# Shaping a minibinder against a Roadblock/LC7/MglB protein

An aspartate on a loop, flanked by a histidine and a serine, gives this binding site a distinctly polar patch. It belongs to a putative regulator of Ras-like GTPase activity (Roadblock/LC7/MglB family) from Nocardiopsis. Every structure and outcome here is computed, and none is measured.

Target sequence: MAEHTPSPPRTVPDLLSDFVHTTPGADHVVVFTHDSLVHAYSSGLSMQHAEQWSALLGGLWSMADRWARVVDRGACDHILHKDQAGRVLILPATPGCGIGLLLSADADIKKVAFAAQTFVDSLGSRLPQEVPTTVGAALHLRGERAA

Starting binder, 85 residues: SDDEDEEVVFEYVNKALSRLDDPFFVSIQWNNLRANLLRLASKSPDKEKAIKKVYRVFERVRKEKYEVFKKRGEEEKFYEIFGRR

This is the structural model for those sequences.
């Protein structure tokens, strides 16, 4: 009897939620595209908030990355923003997206950043491209459009 | 065709901008989306064509949104999102 098809792989949102649950100091996590669109977010965050946060996270990243290029320092490596309640950590995930973490005041930033980078690496190709393939083809980027 | 390519980009931009209603967040998204698409277009082997296509798309989106907001009597909200010329 070969009836042992495994359950479907867990979704990126489920994996994000597990990351938050197992990472002390991480309250929320959002994966956003460089177009500032939400790709996925951890449980406990509404879709409306995730979309708003992705706009803000993408805006912060875009400005910091542009600054680095203007001053001839390459690209933005990460953003650590401290506010009155805690910190926001923004890391690159793939060329097409970043990951934003809302952290409590007592988060161990080094441990969280390492965990987040390891987690992002484990997601691999499940993360979005820079733009949808059709849009990339329409702009004639790398990778040819199907005839 | 170049017309078909432009429609693909237009639909993407239009869909992306329809996800939020609050003018503050929409204006942020408009600026980021435009900046990112121009950045990607500048990497194209034929970047002058790609950049012009992005400009045409964003100008067209702005014009169409203006007419929608004007019909609703919401011109001030339009300017909050897209800015004045």
């Amino acid at each position: 009897m070969a009836e042992h098809t495994p359950s479907p792989p867990r979704t990126v949102p489920d994996l994000l939620s597990d990351f938050v649950h197992t990472t002390p100091g991480a309250d929320h996590v959002v994966v956003f595209t460089h177009d500032s669109l939400v790709h996925a977010y951890s449980s406990g965050l509404s879709m409306q908030h995730a979309e708003q946060w992705s706009a803000l996270l993408g805006g912060l990243w875009s400005m910091a990355d542009r600054w680095a290029r203007v001053v001839d320092r390459g690209a933005c490596d990460h953003i650590l923003h401290k506010d009155q309640a805690g910190r926001v950590l923004i890391l690159p995930a793939t060329p097409g997206c970043g990951i934003g973490l809302l952290l409590s005041a007592d988060a161990d930033i080094k441990k969280v950043a390492f965990a987040a980078q390891t987690f992002v690496d484990s997601l691999g190709s499940r993360l979005p491209q820079e733009v949808p393939t059709t849009v990339g083809a329409a702009l004639h980027l790398r990778g040819e459009r199907a005839a | 065709s170049d017309d078909e390519d432009e429609e693909v980009v237009f639909e993407y931009v239009n869909k992306a901008l329809s996800r939020l209603d609050d003018p503050f967040f929409v204006s942020i998204q408009w600026n980021n989306l435009r900046a990112n698409l121009l950045r990607l277009a500048s990497k194209s082997p034929d970047k002058e064509k790609a950049i012009k296509k992005v400009y045409r798309v964003f100008e067209r989106v702005r014009k169409e949104k203006y007419e929608v907001f004007k019909k609703r009597g919401e011109e001030e909200k339009f300017y909050e999102i897209f800015g004045r010329r």

That aspartate is target Asp35, and binder Tyr12 and Asn36 initially hydrogen-bond to it. The site also includes a helical stretch around target Ala55 and a largely nonpolar segment from target Val131 to Leu141. Each step makes substitutions in the current lead, meaning the best binder so far.

## Step 1: R19S + A50E

Q: Binder Arg19 forms a salt bridge with target Glu51, and binder Ala50 grazes target Leu139. Suppose R19S + A50E were introduced. What would happen to binding?

A: Little change is predicted, so the starting design stays. Ser19 still touches target Glu51, while Glu50 hydrogen-bonds to target His140. The salt bridge may be dispensable, or the new bond may offset its loss.

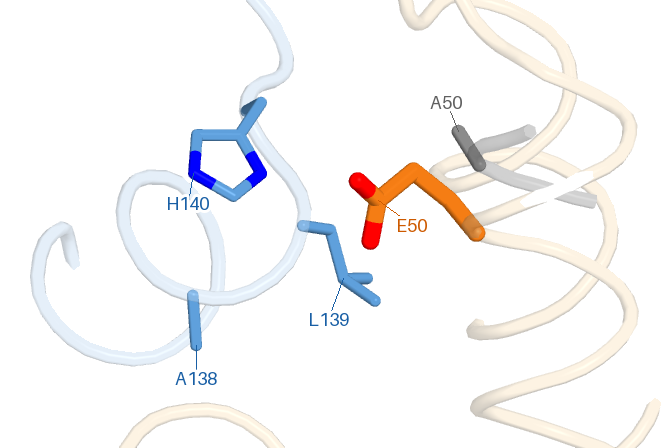
A50E near target Ala138, Leu139 and His140, with the old side chain gray, the new one orange and target residues blue. In every panel, a dashed line is a polar contact in that particular model; the text goes by what most predictions agree on, which may be fewer bonds.

## Step 2: L20T + N32S

Q: Binder Leu20, in a loop, rests on target Glu51. Binder Asn32, in helix 2, hydrogen-bonds to target Ser36 and the Ala55 backbone. Is it true that L20T + N32S would leave binding unaffected?

A: No, predicted binding drops. Thr20 makes no lasting contact, and Ser32 keeps only the bond to target Ser36. Both replacements may be too short, though their effects cannot be separated.

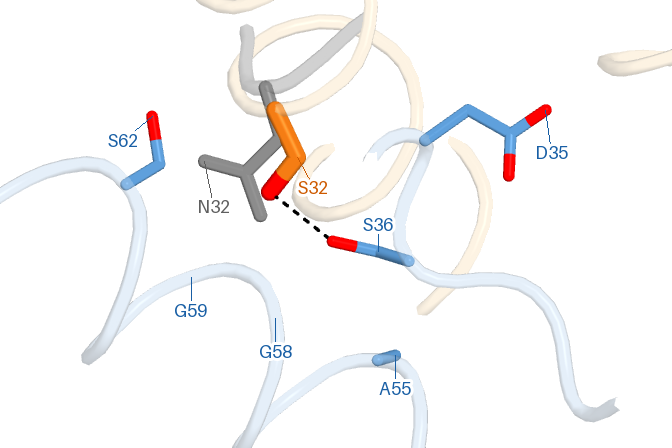
N32S near target Asp35, Ser36 and Ala55.

## Step 3: Q29Y + L40F

Q: In binder helix 2, Gln29 hydrogen-bonds to the target Ser36 backbone, and Leu40 lies against target Glu130, Val131 and Leu141. True or false: with Q29Y + L40F, binding falls below that of the current lead.

A: True, it is predicted to bind less well. Tyr29 meets target Ser36 and Leu37, and Phe40 reaches target Leu139 and His140. However, binder Tyr12 and Asn36 each lose an interaction with target Asp35, suggesting that the added bulk disturbs the fit nearby.

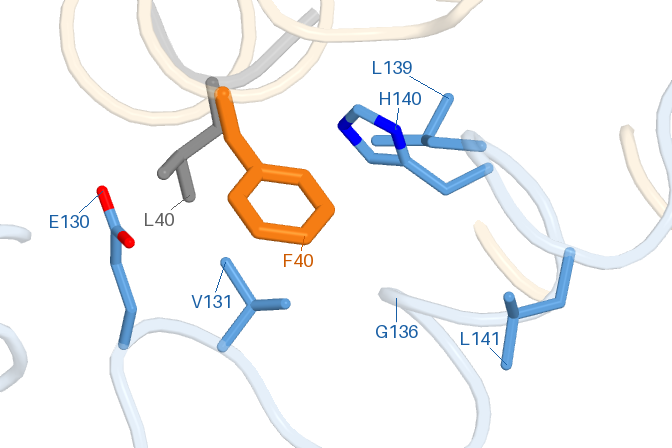
L40F among target Glu130, Val131, Leu139 and His140.

## Step 4: V9R + L33N + A35D

Q: Binder Val9 touches target Leu139, binder Leu33 touches target Asp35, and binder Ala35 brushes target Arg66. Suppose V9R + L33N + A35D were introduced. How would binding respond?

A: It is predicted to weaken greatly, and no reliable bound arrangement emerges. Putting charged or polar groups where hydrophobic side chains meet the target is a plausible cause.

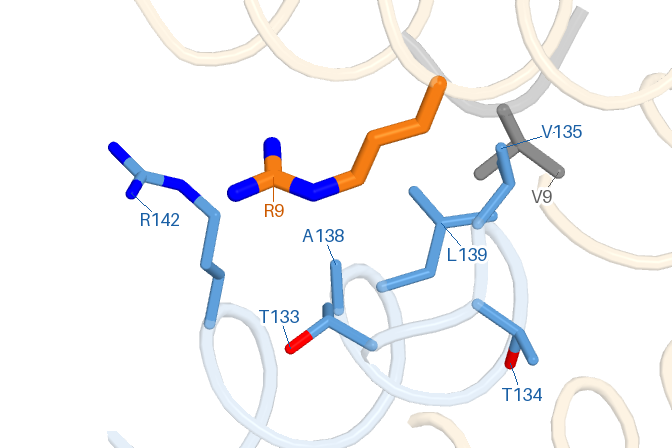
V9R near target Val135, Ala138 and Leu139.

## Step 5: R39D

Q: Binder Arg39, in helix 2, forms a salt bridge with target Glu130. Is it true that R39D would leave binding unaffected?

A: Yes, predicted binding is essentially unaffected, and the current lead stays. Asp39 pairs with target Arg69 instead. With both charges within reach, one salt bridge apparently stands in for the other.

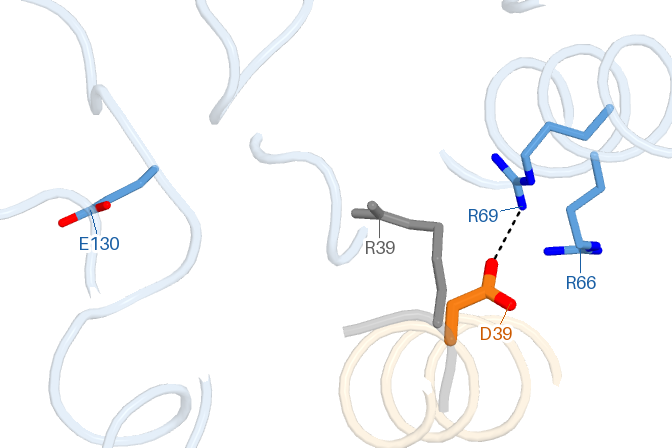
R39D with target Arg66, Arg69 and Glu130.

## Step 6: V8S + A16L + L33H

Q: Binder Val8 nestles against target Thr134, Val135 and Ala138. Binder Ala16 and Leu33 touch target Leu37 and Asp35, respectively. True or false: with V8S + A16L + L33H, the design no longer binds as well.

A: True, predicted binding is far weaker, and the binder's placement is uncertain. Serine may sacrifice nonpolar packing and leucine may crowd a tight spot, but histidine could also contribute.

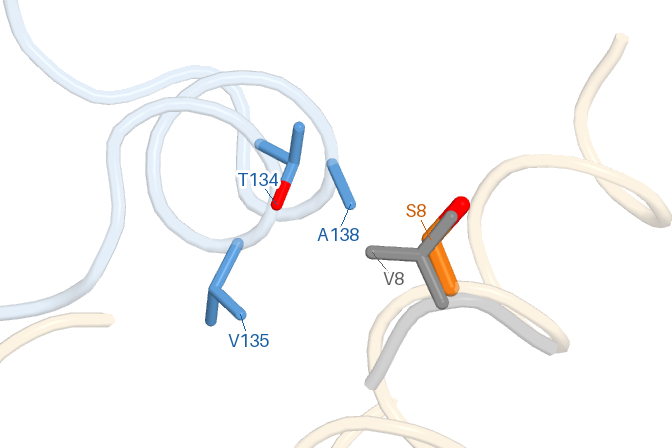
V8S laid onto the earlier design's pose, near target Thr134, Val135 and Ala138.

## Step 7: L20A + I28V + A35T

Q: Binder Leu20 and Ile28 rest on target Glu51 and Ala55, respectively, while binder Ala35 just reaches target Arg66. Suppose L20A + I28V + A35T were introduced. What would happen?

A: Binding is expected to weaken. Two of the substitutions trim nonpolar surface, but without a dependable model of the complex, contacts cannot explain the loss.

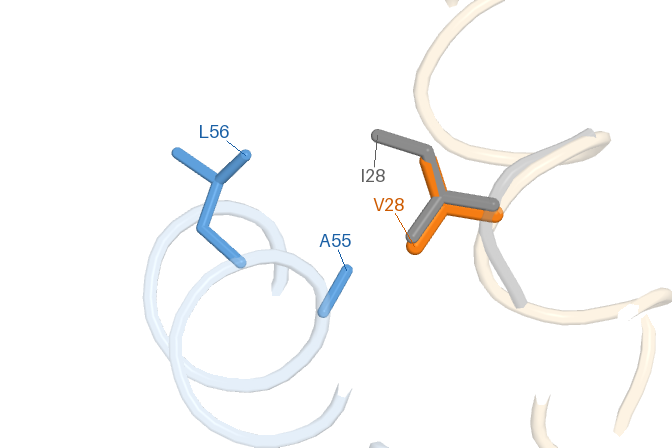
I28V beside target Ala55 and Leu56.

## Step 8: S44K

Q: Ser44, in a binder loop, hydrogen-bonds to the backbone of target Leu139 and His140. Is it true that S44K would leave binding unaffected?

A: No, predicted binding drops, and the binder cannot be placed with confidence. This loss traces to a single substitution. Serine's short hydroxyl group probably suits a close approach to the backbone that a long, charged lysine cannot reproduce.

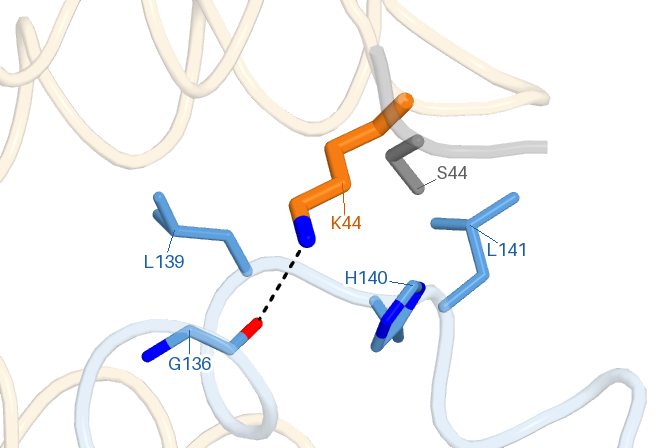
S44K near target Leu139, His140 and Leu141.

## Step 9: V9L + Q29L

Q: Binder Val9, in helix 1, touches target Leu139, and binder Gln29 bonds to the target Ser36 backbone. True or false: with V9L + Q29L, binding falls below that of the current lead.

A: False; predicted binding improves, and this becomes the current lead. Leu9 covers target Ala138 as well as Leu139, while Leu29 lies against target Ser36 and Leu37. Broader nonpolar contact may explain the gain, though neither substitution is tested alone.

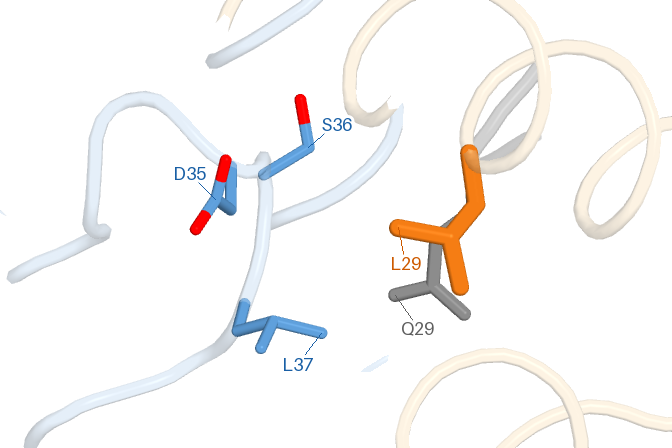
Q29L beside target Asp35, Ser36 and Leu37.

## Step 10: D5P + L9Q + K53R

Q: Binder Asp5 hydrogen-bonds to target His140, binder Leu9 covers target Ala138 and Leu139, and binder Lys53 bonds to the target Ala138 backbone. Suppose D5P + L9Q + K53R were introduced. How would binding change?

A: It is predicted to weaken. The binder shifts, Pro5 and Arg53 make no lasting contact, and Gln9 only skims target Thr134. The likely cost is a looser hold around target Ala138.

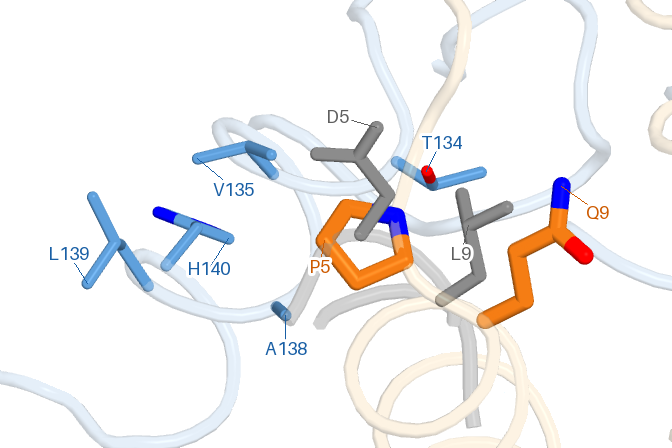
L9Q + D5P near target Thr134, Ala138, Leu139 and His140.

## Step 11: F25N + N32D

Q: Binder Phe25 lies on target Gln52 and Leu56, and binder Asn32 bonds to target Ser36. Is it true that F25N + N32D would leave binding unaffected?

A: No, predicted binding drops sharply, leaving no trustworthy pose. Losing the aromatic ring may matter, as may exchanging an amide for a carboxylate that cannot donate hydrogen bonds.

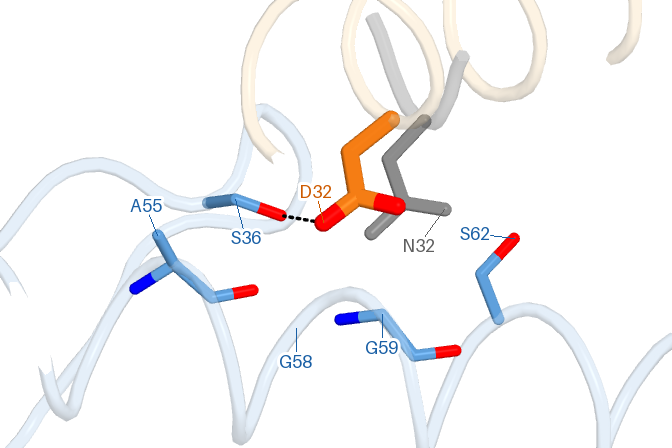
N32D near target Ser36, Ala55 and Ser62.

## Step 12: V8Q + N32K + N36H

Q: Binder Val8 touches target Thr134 and Ala138, while binder Asn32 and Asn36 bond to target Ser36 and Asp35, respectively. True or false: with V8Q + N32K + N36H, the design no longer binds as well.

A: True, it is predicted to bind far less well, with no clear docking position. All three side chains grow, so crowding is possible, but the blame cannot be assigned.

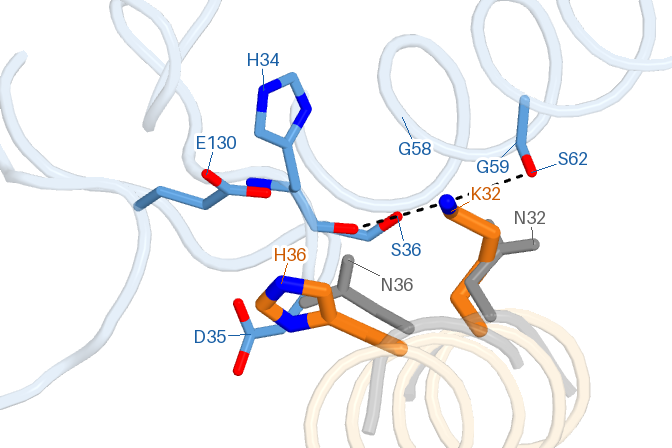
N32K + N36H near target His34, Asp35 and Ser36.

## Step 13: N36F

Q: Binder Asn36, in helix 2, touches target His34 and hydrogen-bonds to target Asp35. Suppose N36F were introduced. What would happen to binding?

A: It is predicted to improve, and N36F joins the current lead. Phe36 gives up the hydrogen bond but still touches target His34 and Asp35, and now reaches target Val131. Binder Asn32 also bonds to the target Ala55 backbone, while binder Arg39 loses its salt bridge. A ring spanning two target segments apparently outweighs the polar contacts lost.

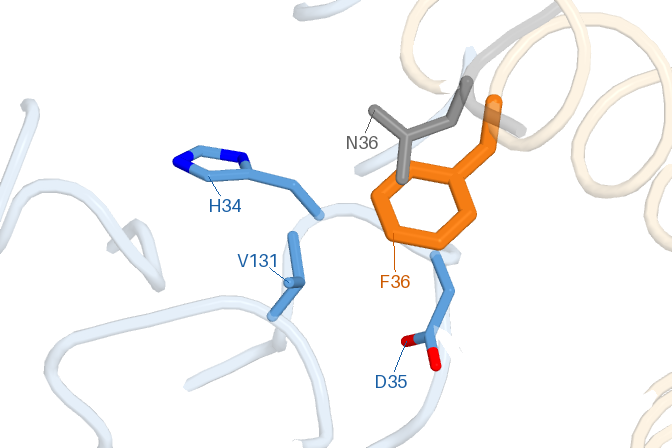
N36F with target His34, Asp35 and Val131.

## Step 14: L29I + L37I + R39L

Q: Binder Leu29 rests on target Ser36 and Leu37. The binder's own Leu37 grazes target Val135 and Leu139, and its Arg39 sits near the like-charged target Arg69. Is it true that L29I + L37I + R39L would leave binding unaffected?

A: No, predicted binding falls steeply. Ile29 touches target Ala55 instead, Leu39 has no stable partner, and binder Phe36 loses target Val131. Two beta-branched isoleucines may alter how helix 2 sits, outweighing any relief of charge repulsion.

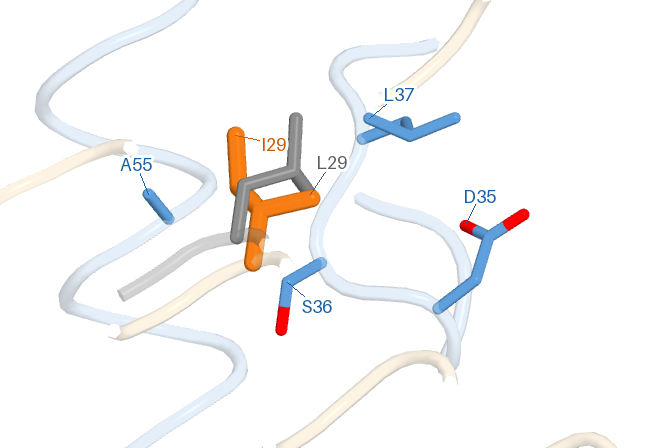
L29I near target Ser36, Leu37 and Ala55.

## Step 15: K43E + K71E

Q: Binder Lys43 brushes target Leu141, while binder Lys71, in helix 3, has no regular target contact. True or false: with K43E + K71E, binding falls below that of the current lead.

A: False; it is predicted to bind about as well, and the current lead stays. The glutamates remain as peripheral as the lysines, which probably explains why charge reversal matters so little.

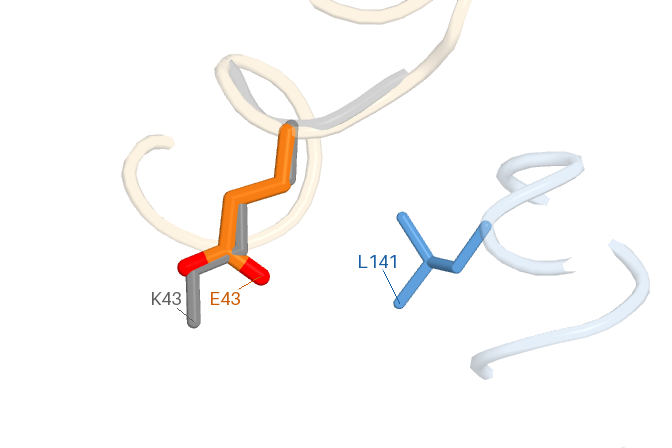
K43E beside target Leu141.

## Step 16: V26Q + I28V + L29Q

Q: In binder helix 2, Val26 makes no lasting target contact, Ile28 touches target Ala55, and Leu29 touches target Ser36 and Leu37. Suppose V26Q + I28V + L29Q were introduced. How would binding respond?

A: It is predicted to improve, and all three are kept. Gln26 stays off the target, Val28 retains target Ala55, and the restored Gln29 touches target Ser36 and hydrogen-bonds to the target Asp35 backbone. That bond may help, although its effect is not isolated. The reversal also hints that V9L contributes to the gain in step 9.

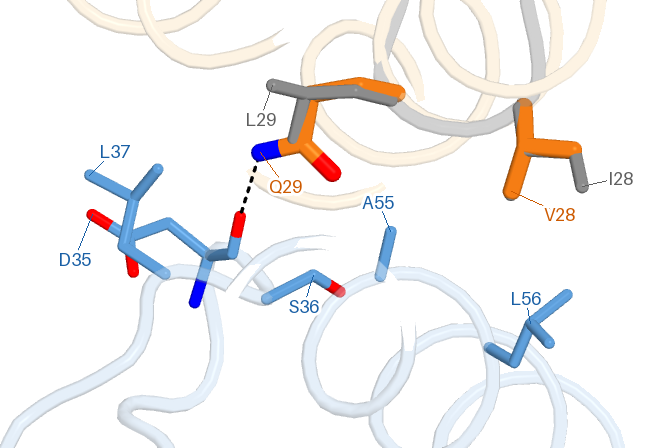
L29Q + I28V near target Asp35, Ser36 and Ala55.

## What this target wants

The best design overall comes from step 16. It carries V9L + V26Q + I28V + N36F and is predicted to bind far better than the start.

Final binder: SDDEDEEVLFEYVNKALSRLDDPFFQSVQWNNLRAFLLRLASKSPDKEKAIKKVYRVFERVRKEKYEVFKKRGEEEKFYEIFGRR

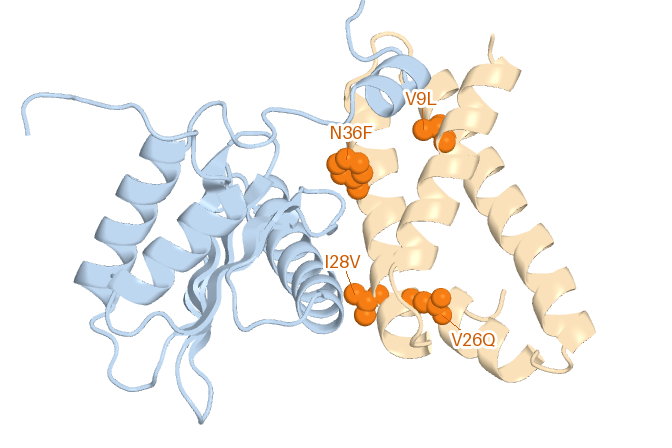
The final complex, with the target pale blue, the binder pale orange and side chains that differ from the start as orange spheres.

Around target Asp35, the predictions favor aromatic packing alongside neutral hydrogen-bonding groups, supplied by binder Tyr12, Phe36, Gln29 and Asn32. Phe36 is the only gain shown in isolation. Every replacement of Asn32 accompanies a predicted loss, though always with other substitutions.

Along target Val131 to Leu141, they favor aliphatic side chains at binder positions 8, 9 and 40, edged by hydrogen bonds from binder Asp5, Lys53 and the small Ser44. Binder Leu20, Phe25 and Val28 give the target helix a nonpolar cover.

Charge changes appear tolerated at binder positions 19, 39, 43, 50 and 71. The predictions argue against lysine at binder position 44. More tentatively, because the evidence comes from combined substitutions, they disfavor polar replacements at 8, 9, 25 and 33, shorter side chains at 20, and pairs of aromatic rings at 29 and 40 or isoleucines at 29 and 37.